# Fitting a nanobody to a DUF2958 protein

How does a binder cover a surface that is both greasy and acidic? Nonpolar side chains favor burial, while carboxylates give up their water only at a price. Our target, a DUF2958 domain-containing protein from Verrucomicrobiaceae, sets the two side by side across strands, loops and a helix.

Here is the target: MPLIPEHLRRELVLNYRITDVAPHAEVATPDHRPEVRLFTPNANAVWLLTELNPDTNVAFGLGDLGVGSPELGYIDLDELEALAAVEGFEIEVDLEFDTMRRLSEWAERARVAGRIEDW

And here is our starting nanobody: QVQLVESGGGLVQPGGSLRLSCAASGFTLSDYWMSWVRQAPGEGFEWVSSINWDGGTYDGDSAKGRFTTSRDDAKNTLYLQMSNLQPEDTGVYYCATFGMRRSPDGKTSWGQGTQVTVSS

Predicted structure:
Amino acid sequence: MPLIPEHLRRELVLNYRITDVAPHAEVATPDHRPEVRLFTPNANAVWLLTELNPDTNVAFGLGDLGVGSPELGYIDLDELEALAAVEGFEIEVDLEFDTMRRLSEWAERARVAGRIEDW
Amino acid sequence: QVQLVESGGGLVQPGGSLRLSCAASGFTLSDYWMSWVRQAPGEGFEWVSSINWDGGTYDGDSAKGRFTTSRDDAKNTLYLQMSNLQPEDTGVYYCATFGMRRSPDGKTSWGQGTQVTVSS
């Protein structure tokens, strides 16, 4: 079972495509709204994803590993899905997540708070 | 080729100490957000601590005050110094690039883990 439902995956891929063409169109790199929130119910890790490269299955977003250093970076979904298949290691998608805020706004708020908080 | 190898586990008495090592080859540790996680038999994984790109370290609730994570960039090795160990700390300890990295390139897998047993 894929970790991210197909309709949400498509939104991440669309954002990746927009970002990928930005240098060629001589426009600024977009500041997307996160479309996907992943979390670990047992360990307080949270990922807010904006983009997914469909060729590599590598996402981009804001991550917080549950110990207090939210960072922007890349997330290998193949690795996360493999870990989620291990019994006792749970990573879940937040199907109710919806936000009007840009990733940069989430990152700044999380930096000040020391963790990704609901906004 | 890319590899993570954990070592330094063993049997200790309650109150004892151990230093775990995680040697990386085929990639540079400081390009990754590295974590220590553990799993006791029949339980889920628990996040123990992390070290970010800049060397900042962060501890999970069970580790605060007792465990220290560090990185030796010259040896490309991650360490977990554990003190005042209790039976509840028993489990297999893994290092991993779980969650985050600085670059879209490169992959690692978890190592095979190292067993820590705290028993009288």

Numbering runs sequentially along each chain, without an antibody scheme. Residues belong to the binder unless I assign them to the target. All structures and outcomes are computed, and none is confirmed by experiment. Each variant is made from the working design, the best so far.

## Variant 1

We begin in CDR3, with tyrosine in place of Phe98 and isoleucine in place of Pro104. Phe98 nestles among target Trp47, Leu83 and Phe89, and the proline rests on target Tyr74.

Carrying these changes, the binder forms a weaker predicted interaction than the starting design. Its placement is uncertain, so we can only suspect that a hydroxyl suits that nonpolar patch poorly.

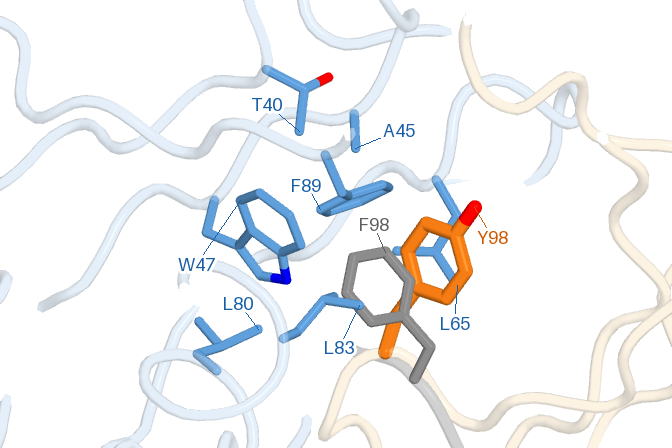
Tyrosine (orange) in place of Phe98 (gray), with target Trp47, Leu83 and Phe89 in blue. Here and below, any dashes link polar atoms that lie close in one sampled model; the text follows the consensus of the predictions, so the two can differ.

## Variant 2

Next come tyrosine in place of Arg101 and serine in place of Lys107. Both original residues form salt bridges with target Asp76. The lysine also reaches target Asp78, and the arginine pairs its backbone with target Tyr74.

Relative to the working design, these changes weaken the modelled interaction. No reliable pose emerges, but removing positive charge beside acidic residues is a plausible cost.

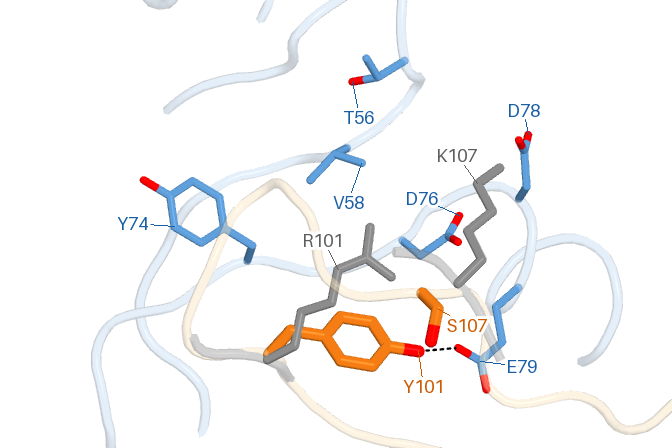
Tyrosine and serine in place of Arg101 and Lys107, with target Tyr74, Asp76 and Asp78.

## Variant 3

Now take isoleucine in place of Thr97, glutamate in place of Gly99 and glycine in place of Pro104. Thr97 hydrogen-bonds to target Glu79, Gly99 grazes target Trp47 and Leu80, and the proline meets target Tyr74.

Predicted affinity goes down sharply. The geometry is unresolved, though glutamate may be crowded and repelled by nearby acids.

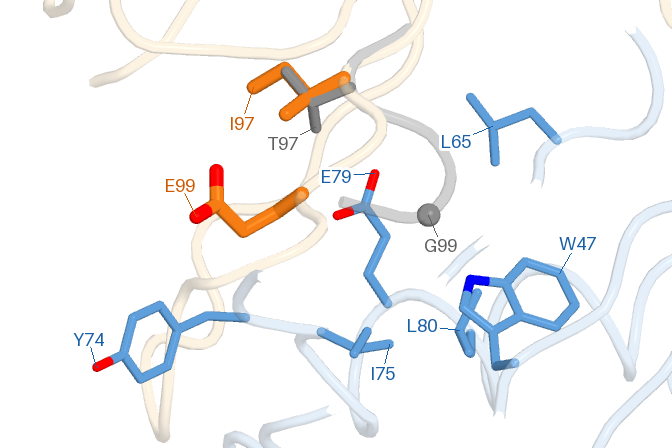
Glutamate and isoleucine in place of Gly99 and Thr97, laid onto the earlier pose near target Trp47 and Glu79.

## Variant 4

Here we have histidine in place of Tyr58 and aspartate in place of Gly99. The CDR2 tyrosine lies along target residues Val67 to Ser69, hydrogen-bonding to the serine; the glycine makes only glancing contact.

With this pair, the binder is expected to hold far more weakly than the working design. It cannot be placed reliably, and an acid at position 99 is again a suspect.

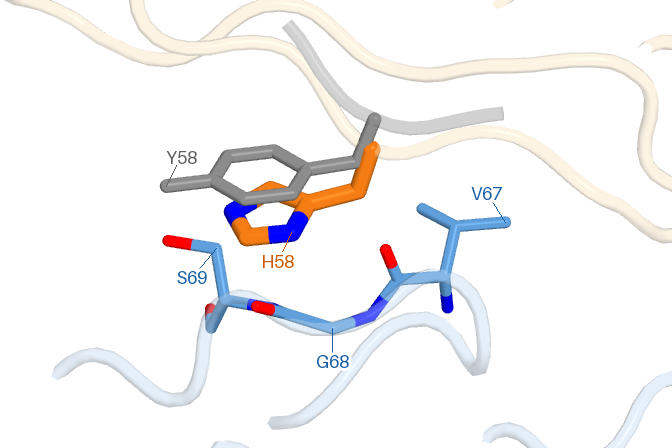
Histidine in place of Tyr58, laid onto the earlier pose beside target Val67, Gly68 and Ser69.

## Variant 5

Consider leucine in place of Trp33 and histidine in place of Met100. The CDR1 tryptophan covers target Leu65 and Ser69 through Glu71, while the methionine stretches over target Gly63, Glu71, Gly73 and Ile75.

Against the working design, these changes make the computed interaction much weaker, leaving no dependable pose. Target glycines leave room for large nonpolar partners, which these replacements may fill poorly.

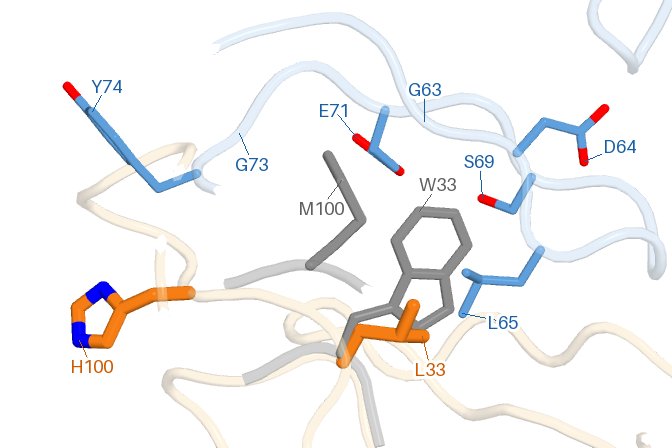
Histidine and leucine in place of Met100 and Trp33, laid onto the earlier pose over target Gly63, Leu65 and Gly73.

## Variant 6

This variant has glycine in place of Phe98, which contacts the nonpolar patch around target Leu83, and histidine in place of Arg101, partner to target Tyr74 and Asp76.

Predicted affinity falls steeply. We have no trustworthy structure, but losing both a nonpolar ring and a salt bridge could explain it.

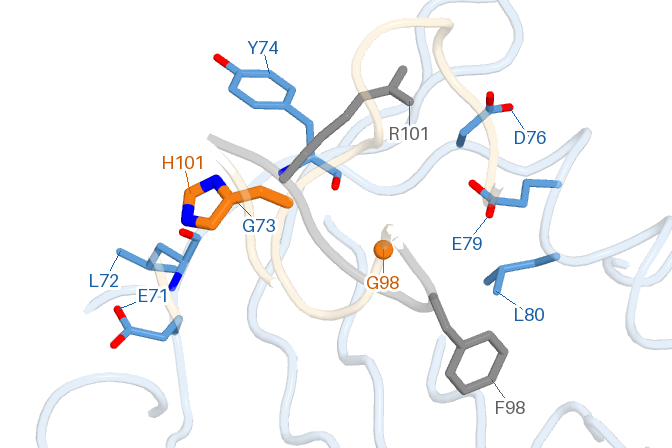
Glycine and histidine in place of Phe98 and Arg101, laid onto the earlier pose near target Tyr74, Asp76 and Glu79.

## Variant 7

In CDR2, take serine in place of Asp54 and phenylalanine in place of Tyr58. The aspartate has no consistent partner, and the tyrosine hydrogen-bonds to target Ser69.

Carrying both, the binder forms a far stronger predicted interaction, and this becomes the working design. The pose shifts: Ser54 hydrogen-bonds to target Ser69 and Glu71, Phe58 meets target Ala43, Asn44 and Val67, and framework Phe45 pairs its backbone with target Glu87. Removing a negative charge probably lets CDR2 approach the glutamate at target position 71, although either change may contribute.

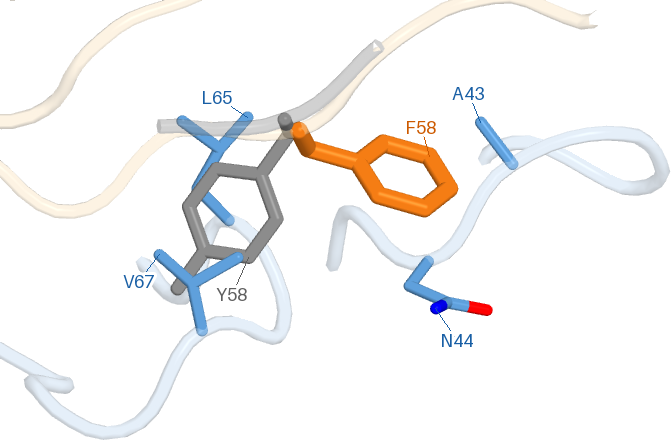
Phenylalanine in place of Tyr58, with the earlier binder laid onto the variant's pose near target Ala43, Asn44 and Val67.

## Variant 8

Next are tryptophan in place of Phe98, alanine in place of Gly99 and serine in place of Arg101. The backbones at 98 and 99 hydrogen-bond to target Glu79, the ring touches target Leu83 and Phe89, and the arginine pairs with target Asp76.

Relative to the working design, the trio greatly weakens modelled binding. Tryptophan keeps the nonpolar partners and alanine gains a backbone bond to target Asp76, but the salt bridge disappears and Trp33 loses some packing. Lost charge and added bulk may both matter.

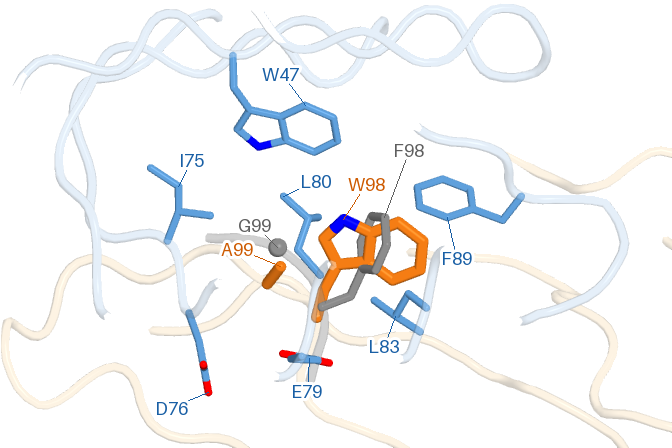
Alanine and tryptophan in place of Gly99 and Phe98, with target Asp76, Glu79, Leu83 and Phe89.

## Variant 9

Now comes aspartate in place of Ser54, which hydrogen-bonds to target Ser69 and Glu71, with leucine in place of Pro104, which leans on target Tyr74.

Predicted affinity goes down. Leucine keeps the tyrosine contact and Asp54 still bonds to target Ser69, but its carboxylate sits close to target Glu71. Repulsion is the likely cost.

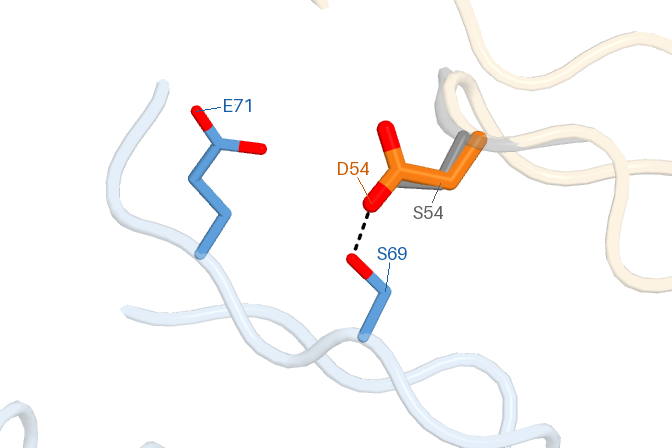
Aspartate in place of Ser54, beside target Ser69 and Glu71.

## Variant 10

Take tryptophan in place of Ile51, valine in place of Phe98 and asparagine in place of Met100. The isoleucine skims target Leu65, the phenylalanine meets target Leu83 and Phe89, and the methionine covers target Trp47, Gly63, Gly73 and Ile75.

With these, the binder's computed interaction is far weaker than the working design's. The pose is unsettled, but a short polar amide seems a poor substitute for methionine.

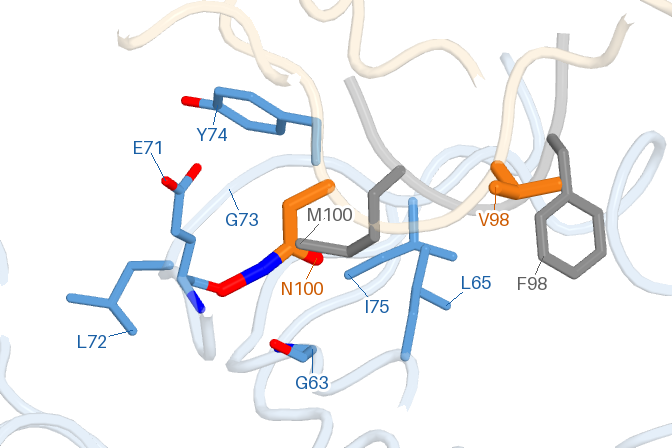
Asparagine and valine in place of Met100 and Phe98, with target Gly63, Gly73 and Ile75.

## Variant 11

Here it is leucine in place of Phe98, against target Leu83 and Phe89, and serine in place of Thr108, against target Asp76 and Glu79.

Relative to the working design, this pair strengthens predicted binding, and we carry both forward. Leu98 keeps the nonpolar partners, Ser108 stays against target Glu79, and Gly99 gains a backbone hydrogen bond to target Asp76. Smaller side chains may help the loop settle, though we cannot divide the credit.

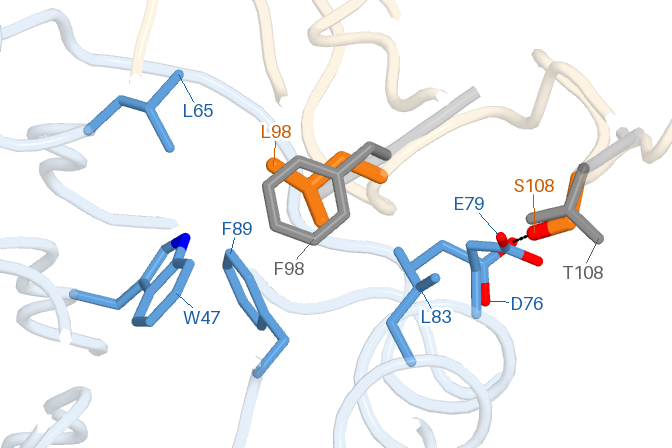
Leucine and serine in place of Phe98 and Thr108, with target Asp76, Glu79, Leu83 and Phe89.

## Variant 12

This time histidine stands in place of both Asn52 and Thr97. The asparagine touches target Leu65 and hydrogen-bonds to the backbone of target Gly68; the threonine only brushes target Glu79 and Leu83.

Predicted affinity drops sharply. His97 remains peripheral, His52 finds no lasting contact, and Trp33 and Ser50 lose packing. Perhaps a ring at 52 unsettles its neighbors.

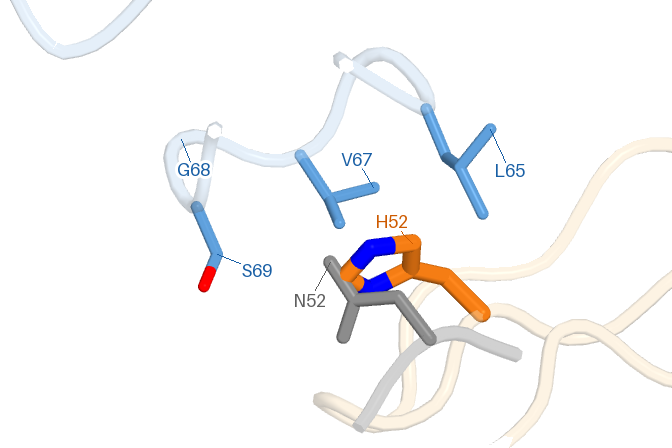
Histidine in place of Asn52, near target Leu65 and Gly68.

## Variant 13

Consider methionine in place of Phe58, valine in place of Leu98 and tryptophan in place of Pro104. Their present target partners are, respectively, Ala43 and Val67; Leu83 and Phe89; and Tyr74.

Carrying all three, the binder roughly matches the working design in predicted strength, so none is kept. Met58 reaches target Leu65 and Phe89, Val98 loses that phenylalanine, and Trp104 moves to target Thr56 and Val58. Gains and losses may cancel.

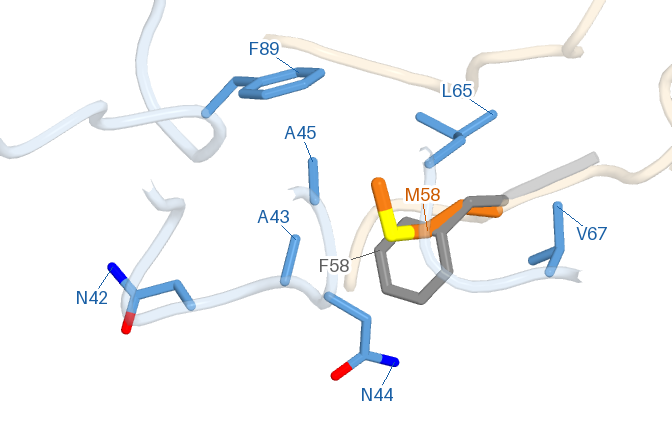
Methionine in place of Phe58, with target Ala43, Asn44, Leu65 and Phe89.

## Variant 14

Back in CDR2, we have glutamate in place of Trp53 and alanine in place of Ser54. The tryptophan lies against target Glu71 and Leu72, and the serine bonds to target Ser69 and Glu71.

Compared with the working design, these changes make expected binding much weaker. The ring's packing and the hydroxyl's bonds vanish, and Glu53 sits near target Glu71. Like charges probably compound the lost contacts.

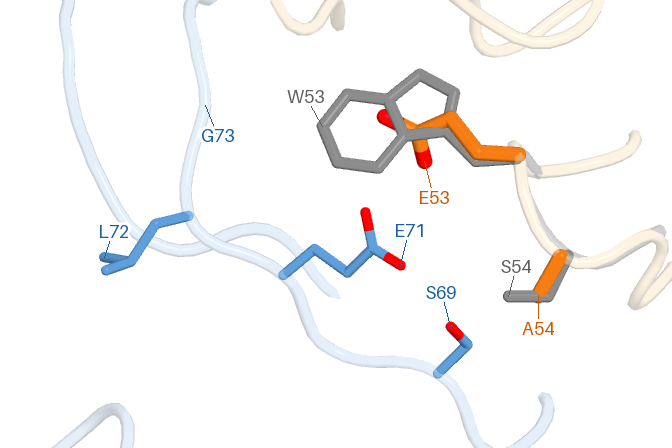
Glutamate and alanine in place of Trp53 and Ser54, with target Ser69, Glu71 and Leu72.

## Variant 15

Next is arginine in place of Phe58, which touches target Ala43 and Val67, with asparagine in place of Gly99, whose backbone bonds to target Asp76.

Predicted affinity declines. Arg58 meets target Asn44 and Val67, while Asn99 keeps the backbone bond and presses against target Trp47, Ile75, Glu79 and Leu80. Burying an amide in mostly nonpolar surroundings may cost more than the contacts repay.

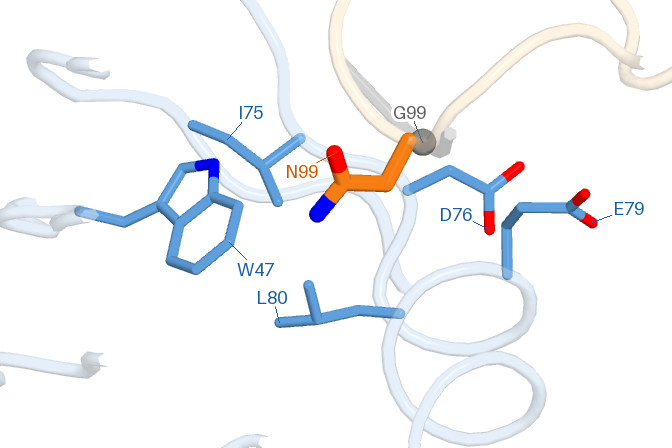
Asparagine in place of Gly99, among target Trp47, Ile75, Asp76 and Leu80.

## Variant 16

Asparagine in place of Gly99 now comes with glutamine in place of Ser35 and tyrosine in place of Ser50. The glycine bonds to target Asp76, Ser35 grazes target Leu83, and Ser50 contacts target Leu65.

With this set, the modelled interaction is far weaker than the working design's. Tyr50 adds hydrogen bonds to the backbone of target Ala43 and Leu65, but the framework loses packing against target Val86 and Gly88. Gln35 contributes little contact. Extra bulk at 50 and 99 may disturb the wider fit.

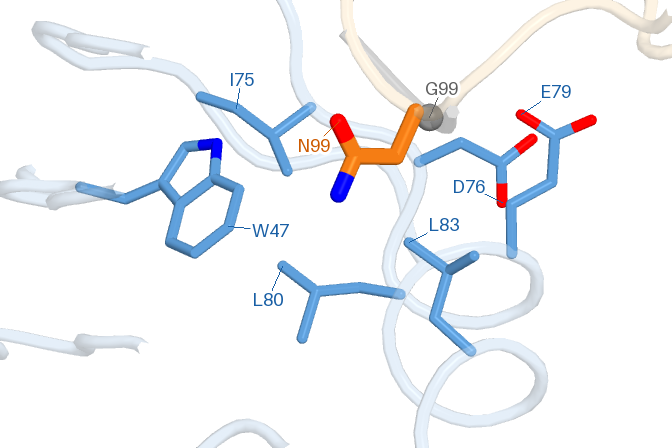
Asparagine in place of Gly99, with target Trp47, Glu79, Leu80 and Leu83.

## Variant 17

Take valine in place of Phe58, aspartate in place of Ser103 and tyrosine in place of Lys107. The phenylalanine contacts target Ala43 and Val67, the serine skims target Tyr74, and the lysine by now has no stable partner.

Relative to the working design, these changes strengthen the predicted interaction, and all are kept. Binder Val58 meets target Leu65, and Asn52 gains a hydrogen bond to target Glu71. Asp103 and Tyr107 hardly engage, which suggests a better CDR2 fit without isolating the cause.

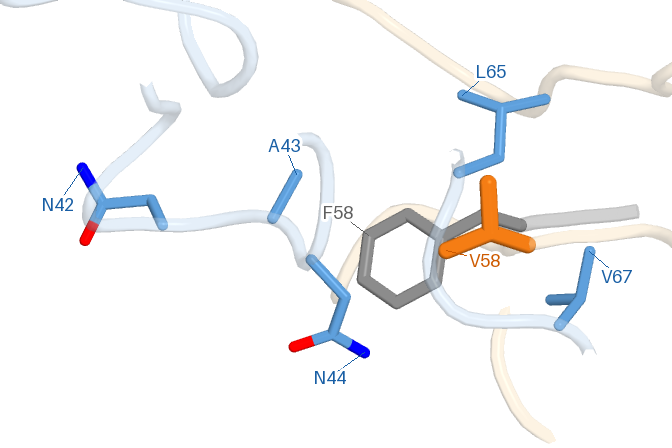
Valine in place of Phe58, near target Ala43, Leu65 and Val67.

## Variant 18

Now consider phenylalanine in place of both Thr57 and Arg101, with threonine in place of Ser108. Thr57 brushes target Val67; the arginine's salt bridge and the serine's hydrogen bond both go to target Asp76.

Predicted affinity goes down. Phe57 stays marginal, and Phe101 keeps its backbone bond while spreading over target Val58 and Tyr74 through Asp76. But both polar links to that aspartate disappear, as does the bond from Asn52 to target Glu71. Added packing apparently fails to compensate.

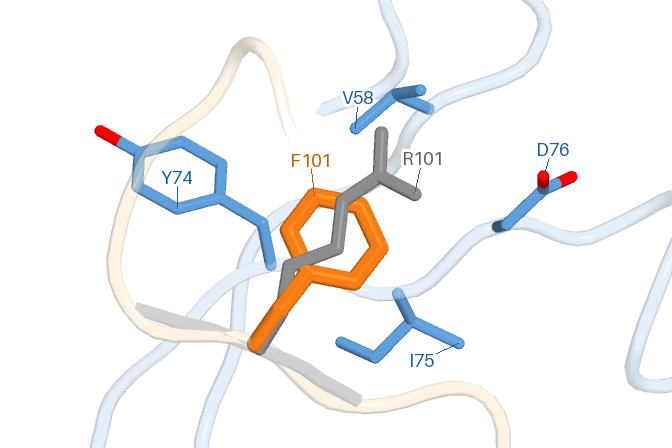
Phenylalanine in place of Arg101, over target Val58, Tyr74, Ile75 and Asp76.

## What this target wants

The best design is variant 17, predicted to bind far better than the start. It carries Ser54, Val58, Leu98, Asp103, Tyr107 and Ser108.

Here is its sequence: QVQLVESGGGLVQPGGSLRLSCAASGFTLSDYWMSWVRQAPGEGFEWVSSINWSGGTVDGDSAKGRFTTSRDDAKNTLYLQMSNLQPEDTGVYYCATLGMRRDPDGYSSWGQGTQVTVSS

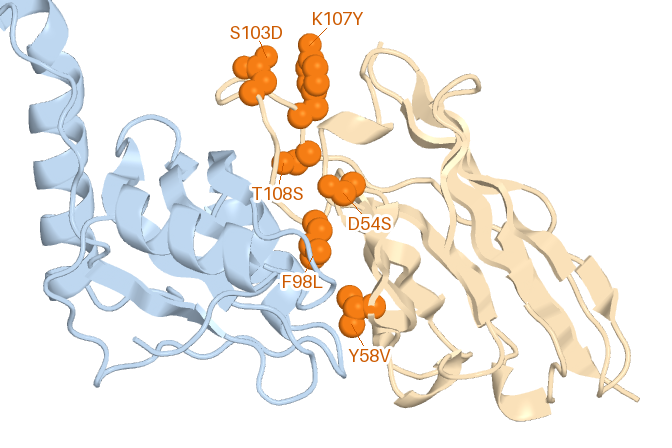
The final complex, with the target pale blue, the binder pale orange and side chains that differ from the start as orange spheres.

Because changes always come in groups, preferences at single positions remain inferences. The predictions favor a nonpolar center: Trp33 over target Trp47 and Leu65, Met100 across target Gly63, Gly73 and Ile75, and a medium-sized side chain such as Leu98 against target Leu83 and Phe89. Position 58 accepts several nonpolar shapes. Framework Phe45 and Trp47 extend the interface through backbone bonds to target Glu87.

Around that center, the predictions favor partners for the acids. Arg101, Ser108 and the Gly99 backbone engage target Asp76, and Thr97 bonds to target Glu79. In CDR2, Asn52 and Trp53 meet target Glu71, while the small, neutral Ser54 bonds to target Ser69.

They disfavor acids at 53 or 54, any of the side chains tried at 99, polar replacements for Met100, and trading the charge of Arg101 for more packing.